Designing a nanobody against an eL8/eL30-family protein

The target is a ribosomal protein eL8/eL30/eS12/Gadd45 domain-containing protein from Mollicutes.

Target sequence: MEFSNSKKLLQTLGMLQSSRGLTSGSMLFEGIKTNKIKLVIISSDMGESQKKKITDKCIFYKIEYYSDLISSEELSKSIGRENVKAVGVKNFNNARWLKEIIEK

Starting nanobody sequence: EVQLVESGGGLVQPGGSLRLSCAASGFTFFRYAMSWVRQAPGKGLEWVATIDGDGTRIDYVDSVKGRFTISRDNAKKSLYLQMNSLRAEDTAVYYCAASRGGFKVYTGNFSYRGQGTLVTVSS

Here is the predicted structure of the unmutated complex.
């Protein structure tokens, strides 16, 4: 896997979840539609049909997303959940912080 | 060593067309979203277009929709921008940029950026 900052990304996601800074599950699509989500992190192993559905929404509503960085297992463990395939980041500054980690 | 090398810029009349190319090396090209960003004289960077790693997700800044087409060839590790119906306000240095993120990237949060190619649209 080419992404070298995965540990820092996962630690940061855990901190954001603890502060209620992340959205997942059924609320994710509504958050994208209403511009409440500023960034989406999609697991590298999300099924292609589901991935297409969420990325189509991100493109339509002008929401940045990342995929192919971390697995669902890694993501789920980092936020203390199971079977999480994607999360949305609600706060603009937190989204910017995550982007800096990912692109470094 | 990562390299992004733009080419295809030049002088063109309004209404004309140009095709920009970007040759990439030194990284796993298909894993990166690729963007064109531009900088007009005396202005900041403006995002123009992005295409994701497999080429299936594309978006453009509103001012170029219908006129510009971004494409990529992963076998050749190349990114392209076809620019039609060019206007004076399209005059800028155009940069090829790579990021891990899909879709639109407004800031300097690219993993890599090239040196640019100058496009001048003038009578």
């Amino acid at each position: 896997m080419e992404f070298s900052n995965s540990k820092k990304l996962l630690q940061t996601l855990g901190m954001l979840q603890s502060s209620r800074g992340l959205t997942s599950g059924s609320m994710l699509f509504e958050g994208i539609k209403t511009n409440k989500i500023k960034l989406v992190i999609i697991s590298s192993d999300m099924g292609e049909s589901q991935k297409k559905k969420i990325t189509d929404k991100c493109i339509f509503y002008k929401i940045e997303y990342y995929s192919d960085l971390i697995s669902s297992e890694e993501l789920s463990k980092s936020i203390g959940r199971e079977n999480v395939k994607a999360v949305g980041v609600k706060n603009f500054n937190n989204a910017r912080w995550l982007k800096e980690i990912i692109e470094k | 060593e990562v390299q992004l090398v733009e080419s295809g810029g030049g002088l063109v009349q309004p209404g004309g067309s140009l095709r920009l190319s970007c040759a990439a090396s030194g990284f796993t090209f298909f894993r990166y979203a690729m963007s064109w960003v531009r900088q007009a004289p005396g202005k900041g960077l403006e995002w123009v277009a992005t295409i994701d790693g497999d080429g299936t997700r594309i978006d453009y800044v509103d001012s170029v929709k219908g006129r510009f087409t971004i494409s990529r060839d992963n076998a050749k590790k190349s990114l392209y921008l076809q620019m039609n119906s060019l206007r004076a306000e399209d005059t800028a240095v155009y940069y090829c940029a790579a990021s891990r993120g899909g879709f639109k990237v407004y800031t300097g949060n690219f993993s890599y950026r090239g040196q640019g190619t100058l496009v001048t649209v003038s009578s």

The target site combines a helix bearing K51, K52, T55, D56 and I59, a loop from K62 to I70, and residues near both chain ends. Initially, binder R31, R57 and D59 form salt bridges with target D68, D56 and K62, respectively. All complexes here are modelled, and the binding outcomes drawn from them are predictions, not measurements. Numbering is sequential along each chain, not by an antibody scheme. Each round changes the baseline, the best binder so far.

What happens with A33F in CDR1 plus F103L and K104A in CDR3? The variant outperforms the start in silico and becomes the baseline. F33 reaches target Y65, where alanine had no steady contact. Position 103 moves from target I59 and Y65 to K62, I63 and E64, and the backbones of L103 and A104 hydrogen-bond to E64, which K104 only grazed. The binder shifts, its D52 and D54 pairing with target K51. No single change can be credited.

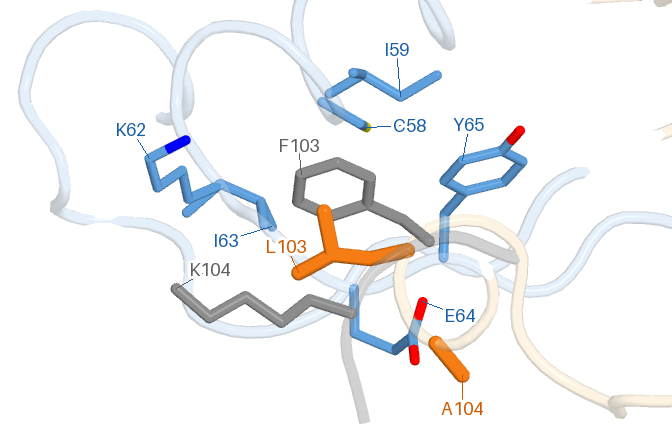
F103L and K104A beside target I59 and K62 to Y65, with old side chains gray, new ones orange and target residues blue. Only one of the repeated predictions is pictured each time, with dashes for its possible hydrogen bonds; a bond that most other predictions lack is treated as absent in the text.

How does Y106R in CDR3 fare? The calculation favors it, and it joins the baseline. Both side chains rest against target I59, so that contact alone does not explain the gain. Nearby adjustments may contribute: binder L103 now also meets I59, and binder R100 meets target F3.

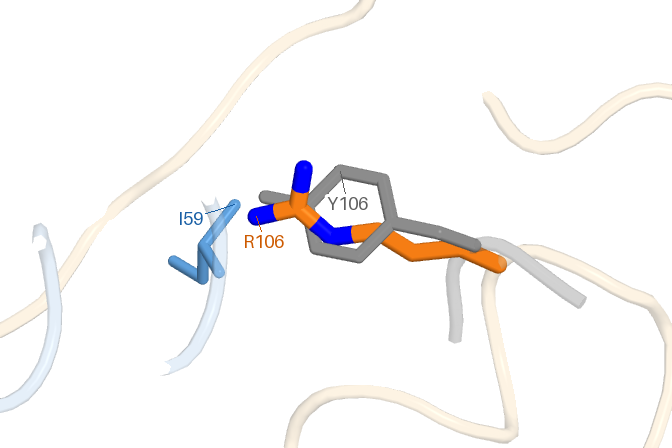
Y106R beside target I59.

What follows from G53N and D54N in CDR2 with L103A in CDR3? This round underperforms badly in silico. Neither asparagine holds a steady contact, so G53's backbone hydrogen bond to target D68 and D54's salt bridge to target K51 disappear. In a shifted pose, A103 touches target I59 and Y65 but lacks leucine's hold on K62 to E64.

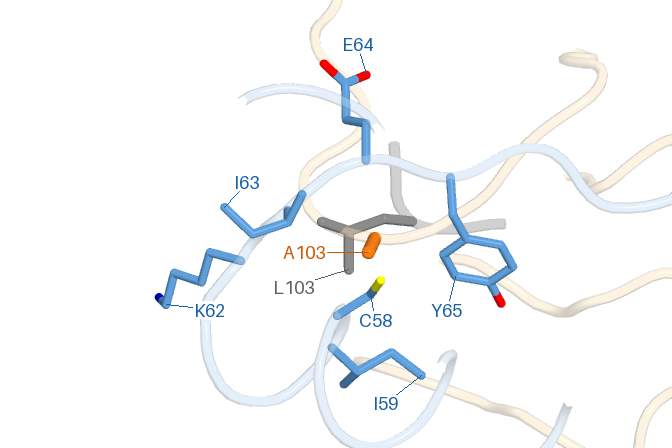
L103A beside target I59 and K62 to Y65.

What does F33Y do in CDR1? It is strongly disfavored by the calculation. The ring still lies against target Y65, and its hydroxyl adds a hydrogen bond to target S67. The contacts do not explain the loss, though partly burying a polar group may cost more than the bond repays.

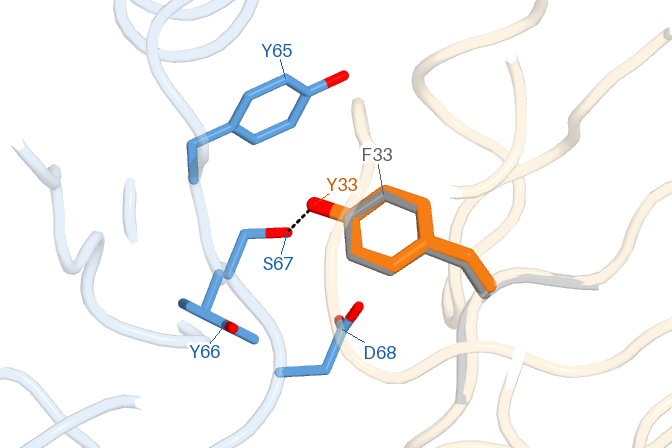
F33Y beside target Y65 to D68.

Does L103I in CDR3 make a difference? It performs about level in silico, and leucine stays. Isoleucine retains target I59, K62 and E64, including the backbone hydrogen bond, while exchanging I63 for Y65. These equally sized hydrophobic side chains appear to serve similarly.

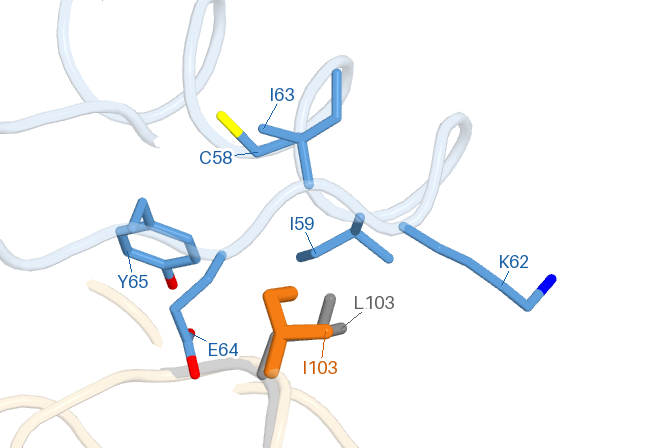
L103I beside target I59 and K62 to Y65.

What comes of G101A in CDR3? It underperforms the baseline by a wide margin in silico. Glycine skims target E64, Y65, Y66 and E103, whereas alanine presses on Y66. Hydrogen bonds from binder R31 to target L69 and binder G53 to target D68 vanish, suggesting that even a methyl group disturbs the fit.

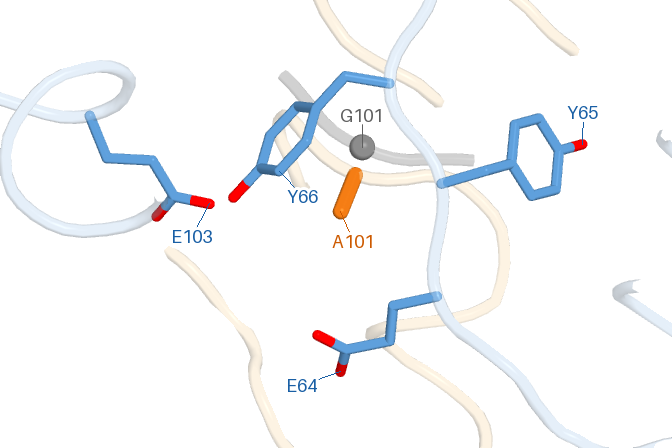
G101A beside target E64, Y65, Y66 and E103.

How do F33A in CDR1 and G102S and R106Y in CDR3 fare together? The calculation heavily disfavors them. In the baseline, F33 and R106 lean on target Y65 and I59, and G102's backbone bonds to target E64 and Y65. The variant cannot be placed reliably, so its contacts are unknown.

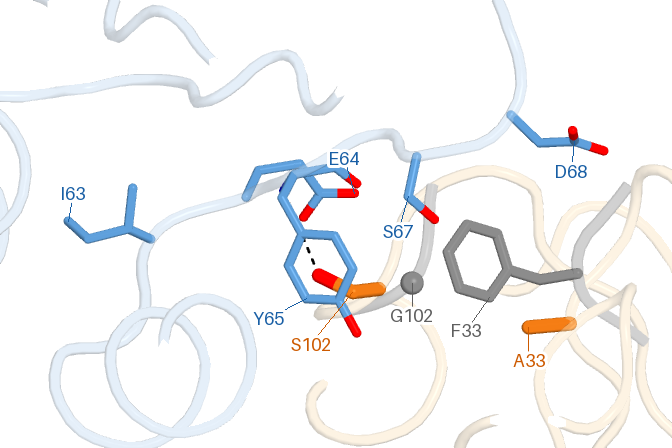
G102S and F33A with target E64, Y65 and D68.

What about G102N alone in CDR3? It underperforms in silico. Asparagine keeps the backbone bond to target E64 and still contacts target Y65, but glycine's backbone-to-backbone bond with Y65 is gone. The binder repositions and its D52 loses target K51, perhaps because this spot leaves little room for a side chain.

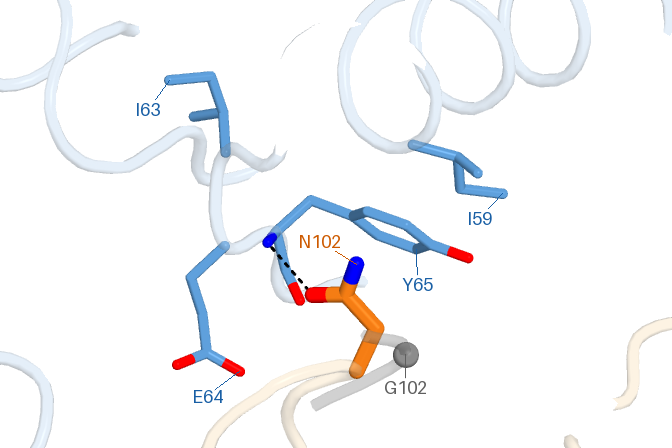
G102N beside target I63, E64 and Y65.

Where does G53K in CDR2 lead? The result is strongly disfavored by the calculation. Lysine replaces glycine's backbone bond to target D68 with a salt bridge and adds hydrogen bonds to target S67. However, the pose moves, breaking binder R31's bonds to the target backbone and binder D52's bridge to target K51. Those losses plausibly outweigh the new charge pair.

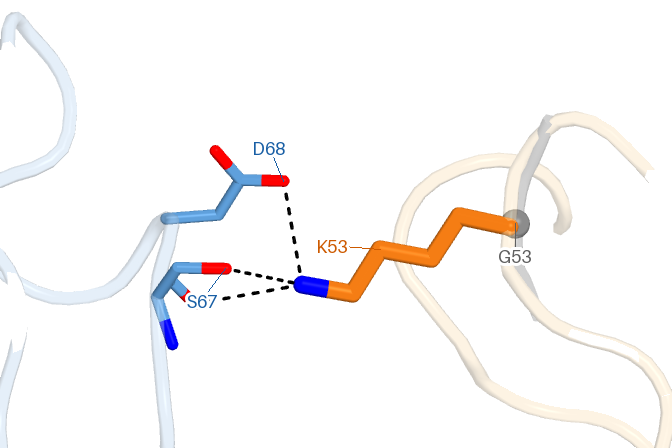
G53K beside target S67 and D68, with the old binder laid onto the new pose.

What is the effect of R106Q in CDR3? It underperforms sharply in silico. Arginine lies against target I59, while the shorter, neutral glutamine finds no lasting partner. Arginine's long hydrocarbon stem may help cover this hydrophobic residue.

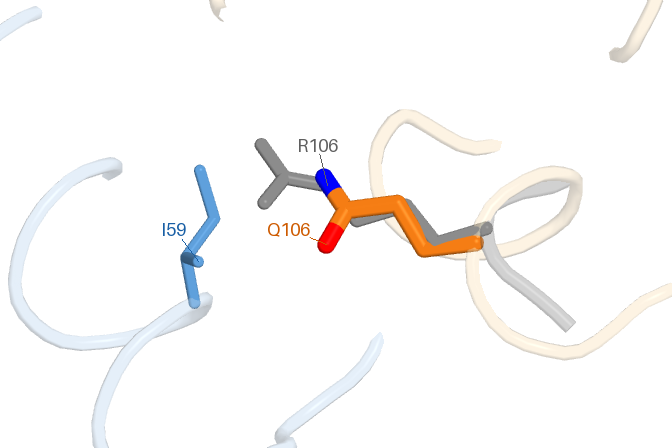
R106Q beside target I59.

What if F30S in CDR1, R57L in CDR2 and L103V in CDR3 are combined? The calculation disfavors this round by a large margin. Serine gives up phenylalanine's contact with target E2. L57 sits against target K51, K52 and T55 but cannot make arginine's hydrogen bonds or its salt bridge with target D56. V103 keeps most of leucine's contacts, although the separate effects remain unresolved.

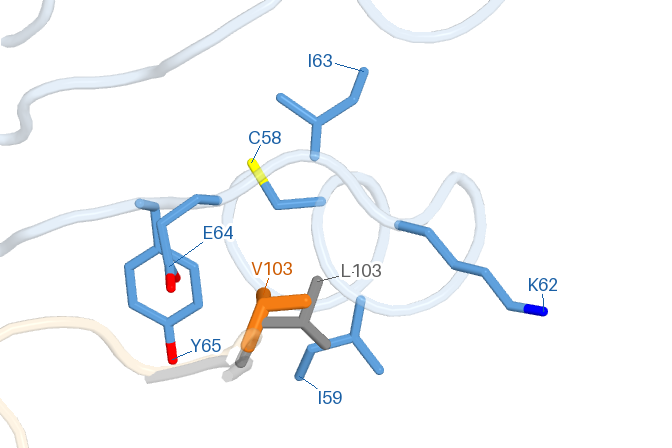
L103V beside target I59 and K62 to Y65.

How does R106V in CDR3 compare? It underperforms the baseline in silico. Short, branched valine only brushes target I59 and K62, where arginine packed against I59. Binder L103 also loses I59, and binder A104 loses its bond to target E64, suggesting a loosened loop.

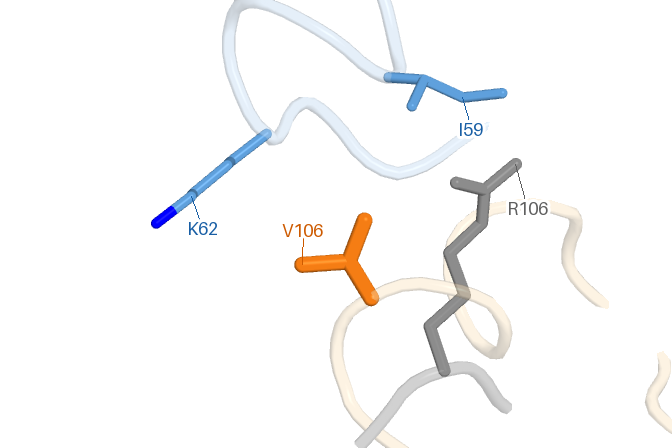
R106V beside target I59 and K62.

What results from R31Q in CDR1, D52L in CDR2 and R106L in CDR3? The trio is heavily disfavored by the calculation. It removes the charges that paired R31 with target E2 and D52 with target K51, along with the arginine on target I59. No trustworthy pose emerges to show which loss matters most.

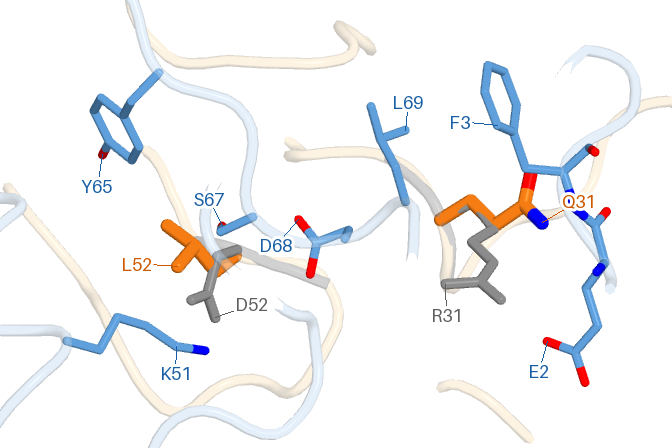
R31Q and D52L near target E2, K51, D68 and L69, with the variant laid onto the earlier design's pose.

What happens with R106W in CDR3? It greatly underperforms in silico. Despite its bulk, tryptophan replaces arginine's packing on target I59 with glancing contact at I59 and K62, and binder A104's bond to target E64 breaks. Shape seems to matter more here than hydrophobicity.

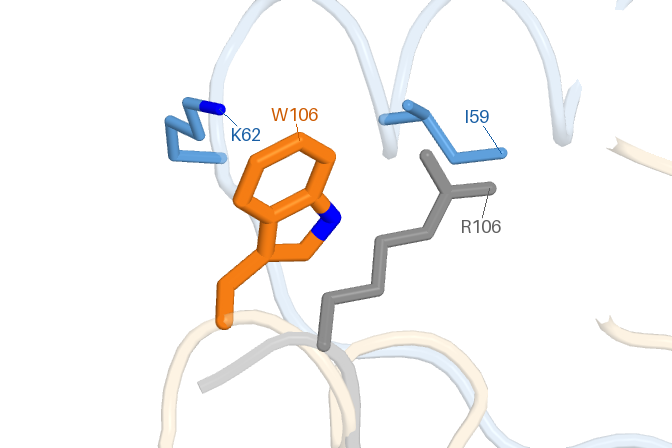
R106W beside target I59 and K62.

How does G101L in CDR3 turn out? The calculation strongly disfavors it. Glycine lies lightly against target E64 to Y66 and E103, but with leucine the binder's placement becomes uncertain. Together with the alanine result, this suggests too little space for a side chain.

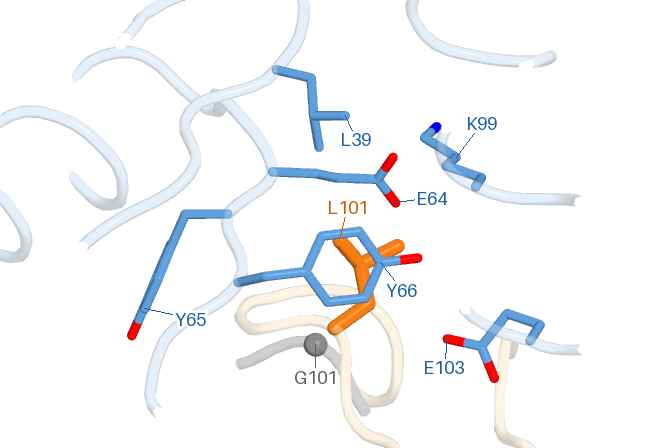
G101L with target E64, Y65, Y66 and E103.

What does R57Y do in CDR2? It underperforms in silico. Tyrosine lies along target K52 and T55 and hydrogen-bonds to target D56, but arginine's salt bridge to D56 and hydrogen bonds to T55 and the K52 backbone are lost. Removing a positive charge near K52 apparently does not compensate.

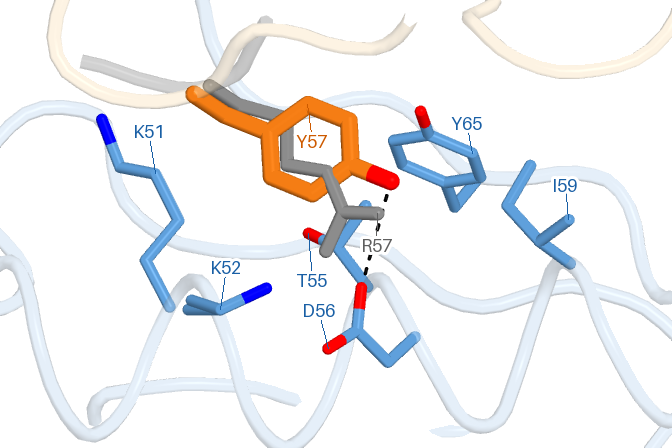
R57Y beside target K52, T55 and D56.

And what of R57K at the same position? It is strongly disfavored by the calculation. Lysine keeps the charge but leaves target K52, T55 and D56 for I59, while the pose shifts and binder D52 loses target K51. Arginine's reach and branched hydrogen-bonding group therefore seem important beyond charge alone.

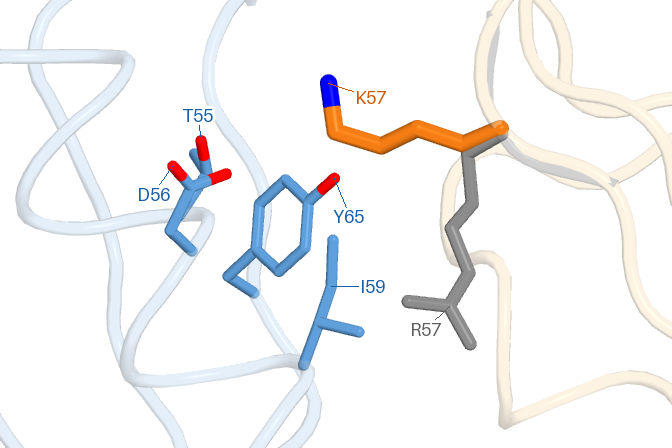
R57K near target T55, D56 and I59, with the old binder laid onto the new pose.

How does F30L in CDR1 fare alongside G101M and G102N in CDR3? This round underperforms severely in silico. Position 30 leaves target E2 and scarcely reaches D68. M101 packs against target E64, Y66 and K99, where glycine made only light contact, and N102 keeps the backbone pairing with target Y65 but loses the bond to E64. Crowding would fit the earlier glycine changes, though no cause is isolated.

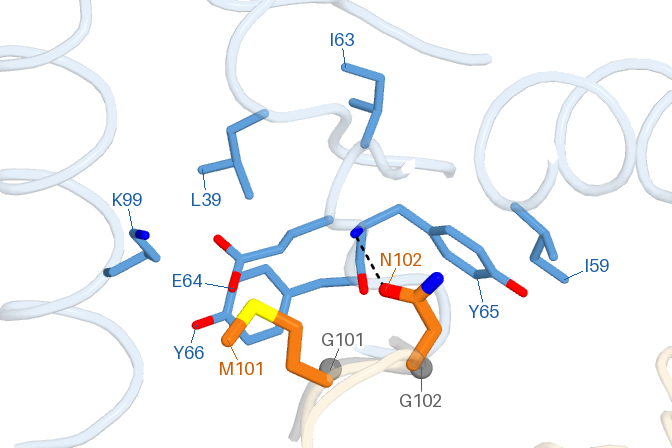
G101M and G102N beside target E64, Y65, Y66 and K99.

What comes of D54S in CDR2? It outperforms the baseline in silico and is kept. Aspartate formed a salt bridge with target K51 but sat near the negatively charged target D68. Neutral serine still hydrogen-bonds to K51, probably easing repulsion while binder D52 maintains its own bridge to that lysine.

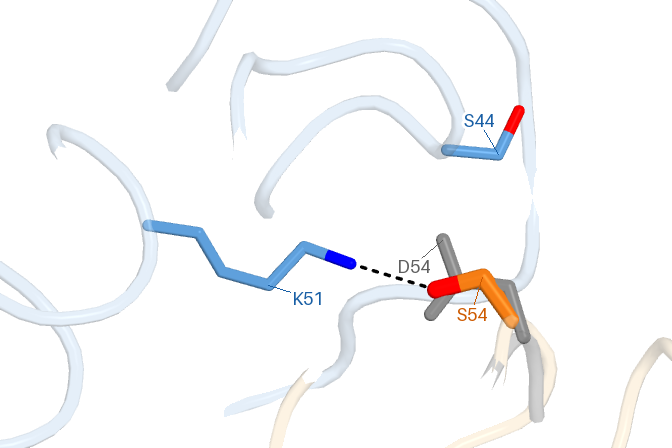
D54S beside target S44 and K51.

The best design carries A33F, D54S, F103L, K104A and Y106R, and far outperforms the start in silico.

Final sequence: EVQLVESGGGLVQPGGSLRLSCAASGFTFFRYFMSWVRQAPGKGLEWVATIDGSGTRIDYVDSVKGRFTISRDNAKKSLYLQMNSLRAEDTAVYYCAASRGGLAVRTGNFSYRGQGTLVTVSS

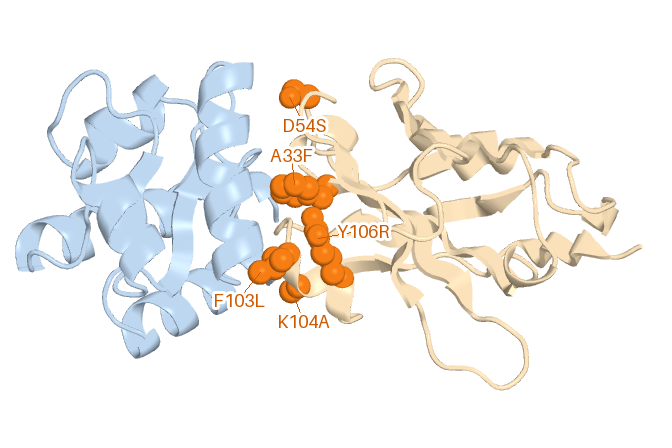
The final complex, with the target pale blue, the binder pale orange and side chains that differ from the start as orange spheres.

Against this target, the predictions favor a CDR3 whose backbone lies close along target E64 and Y65, with glycines at binder positions 101 and 102, leucine or isoleucine at 103, and arginine at 106 against target I59. Binder A104 adds a backbone bond, though its benefit is never tested alone. Elsewhere in the binder, they favor phenylalanine over tyrosine at 33 against target Y65, arginine at 57 for target T55 and D56, glycine at 53 beside target D68, and serine over aspartate at 54 beside target K51. Binder R31 and D52 complete the modelled interface, holding the target's D68 and L69 backbone and K51, respectively.

The predictions disfavor adding side chains at those glycines or replacing binder R57 or R106, even with lysine at 57. They also caution against judging a change by its new contacts alone, since an added hydrogen bond or salt bridge can accompany a much poorer computed result.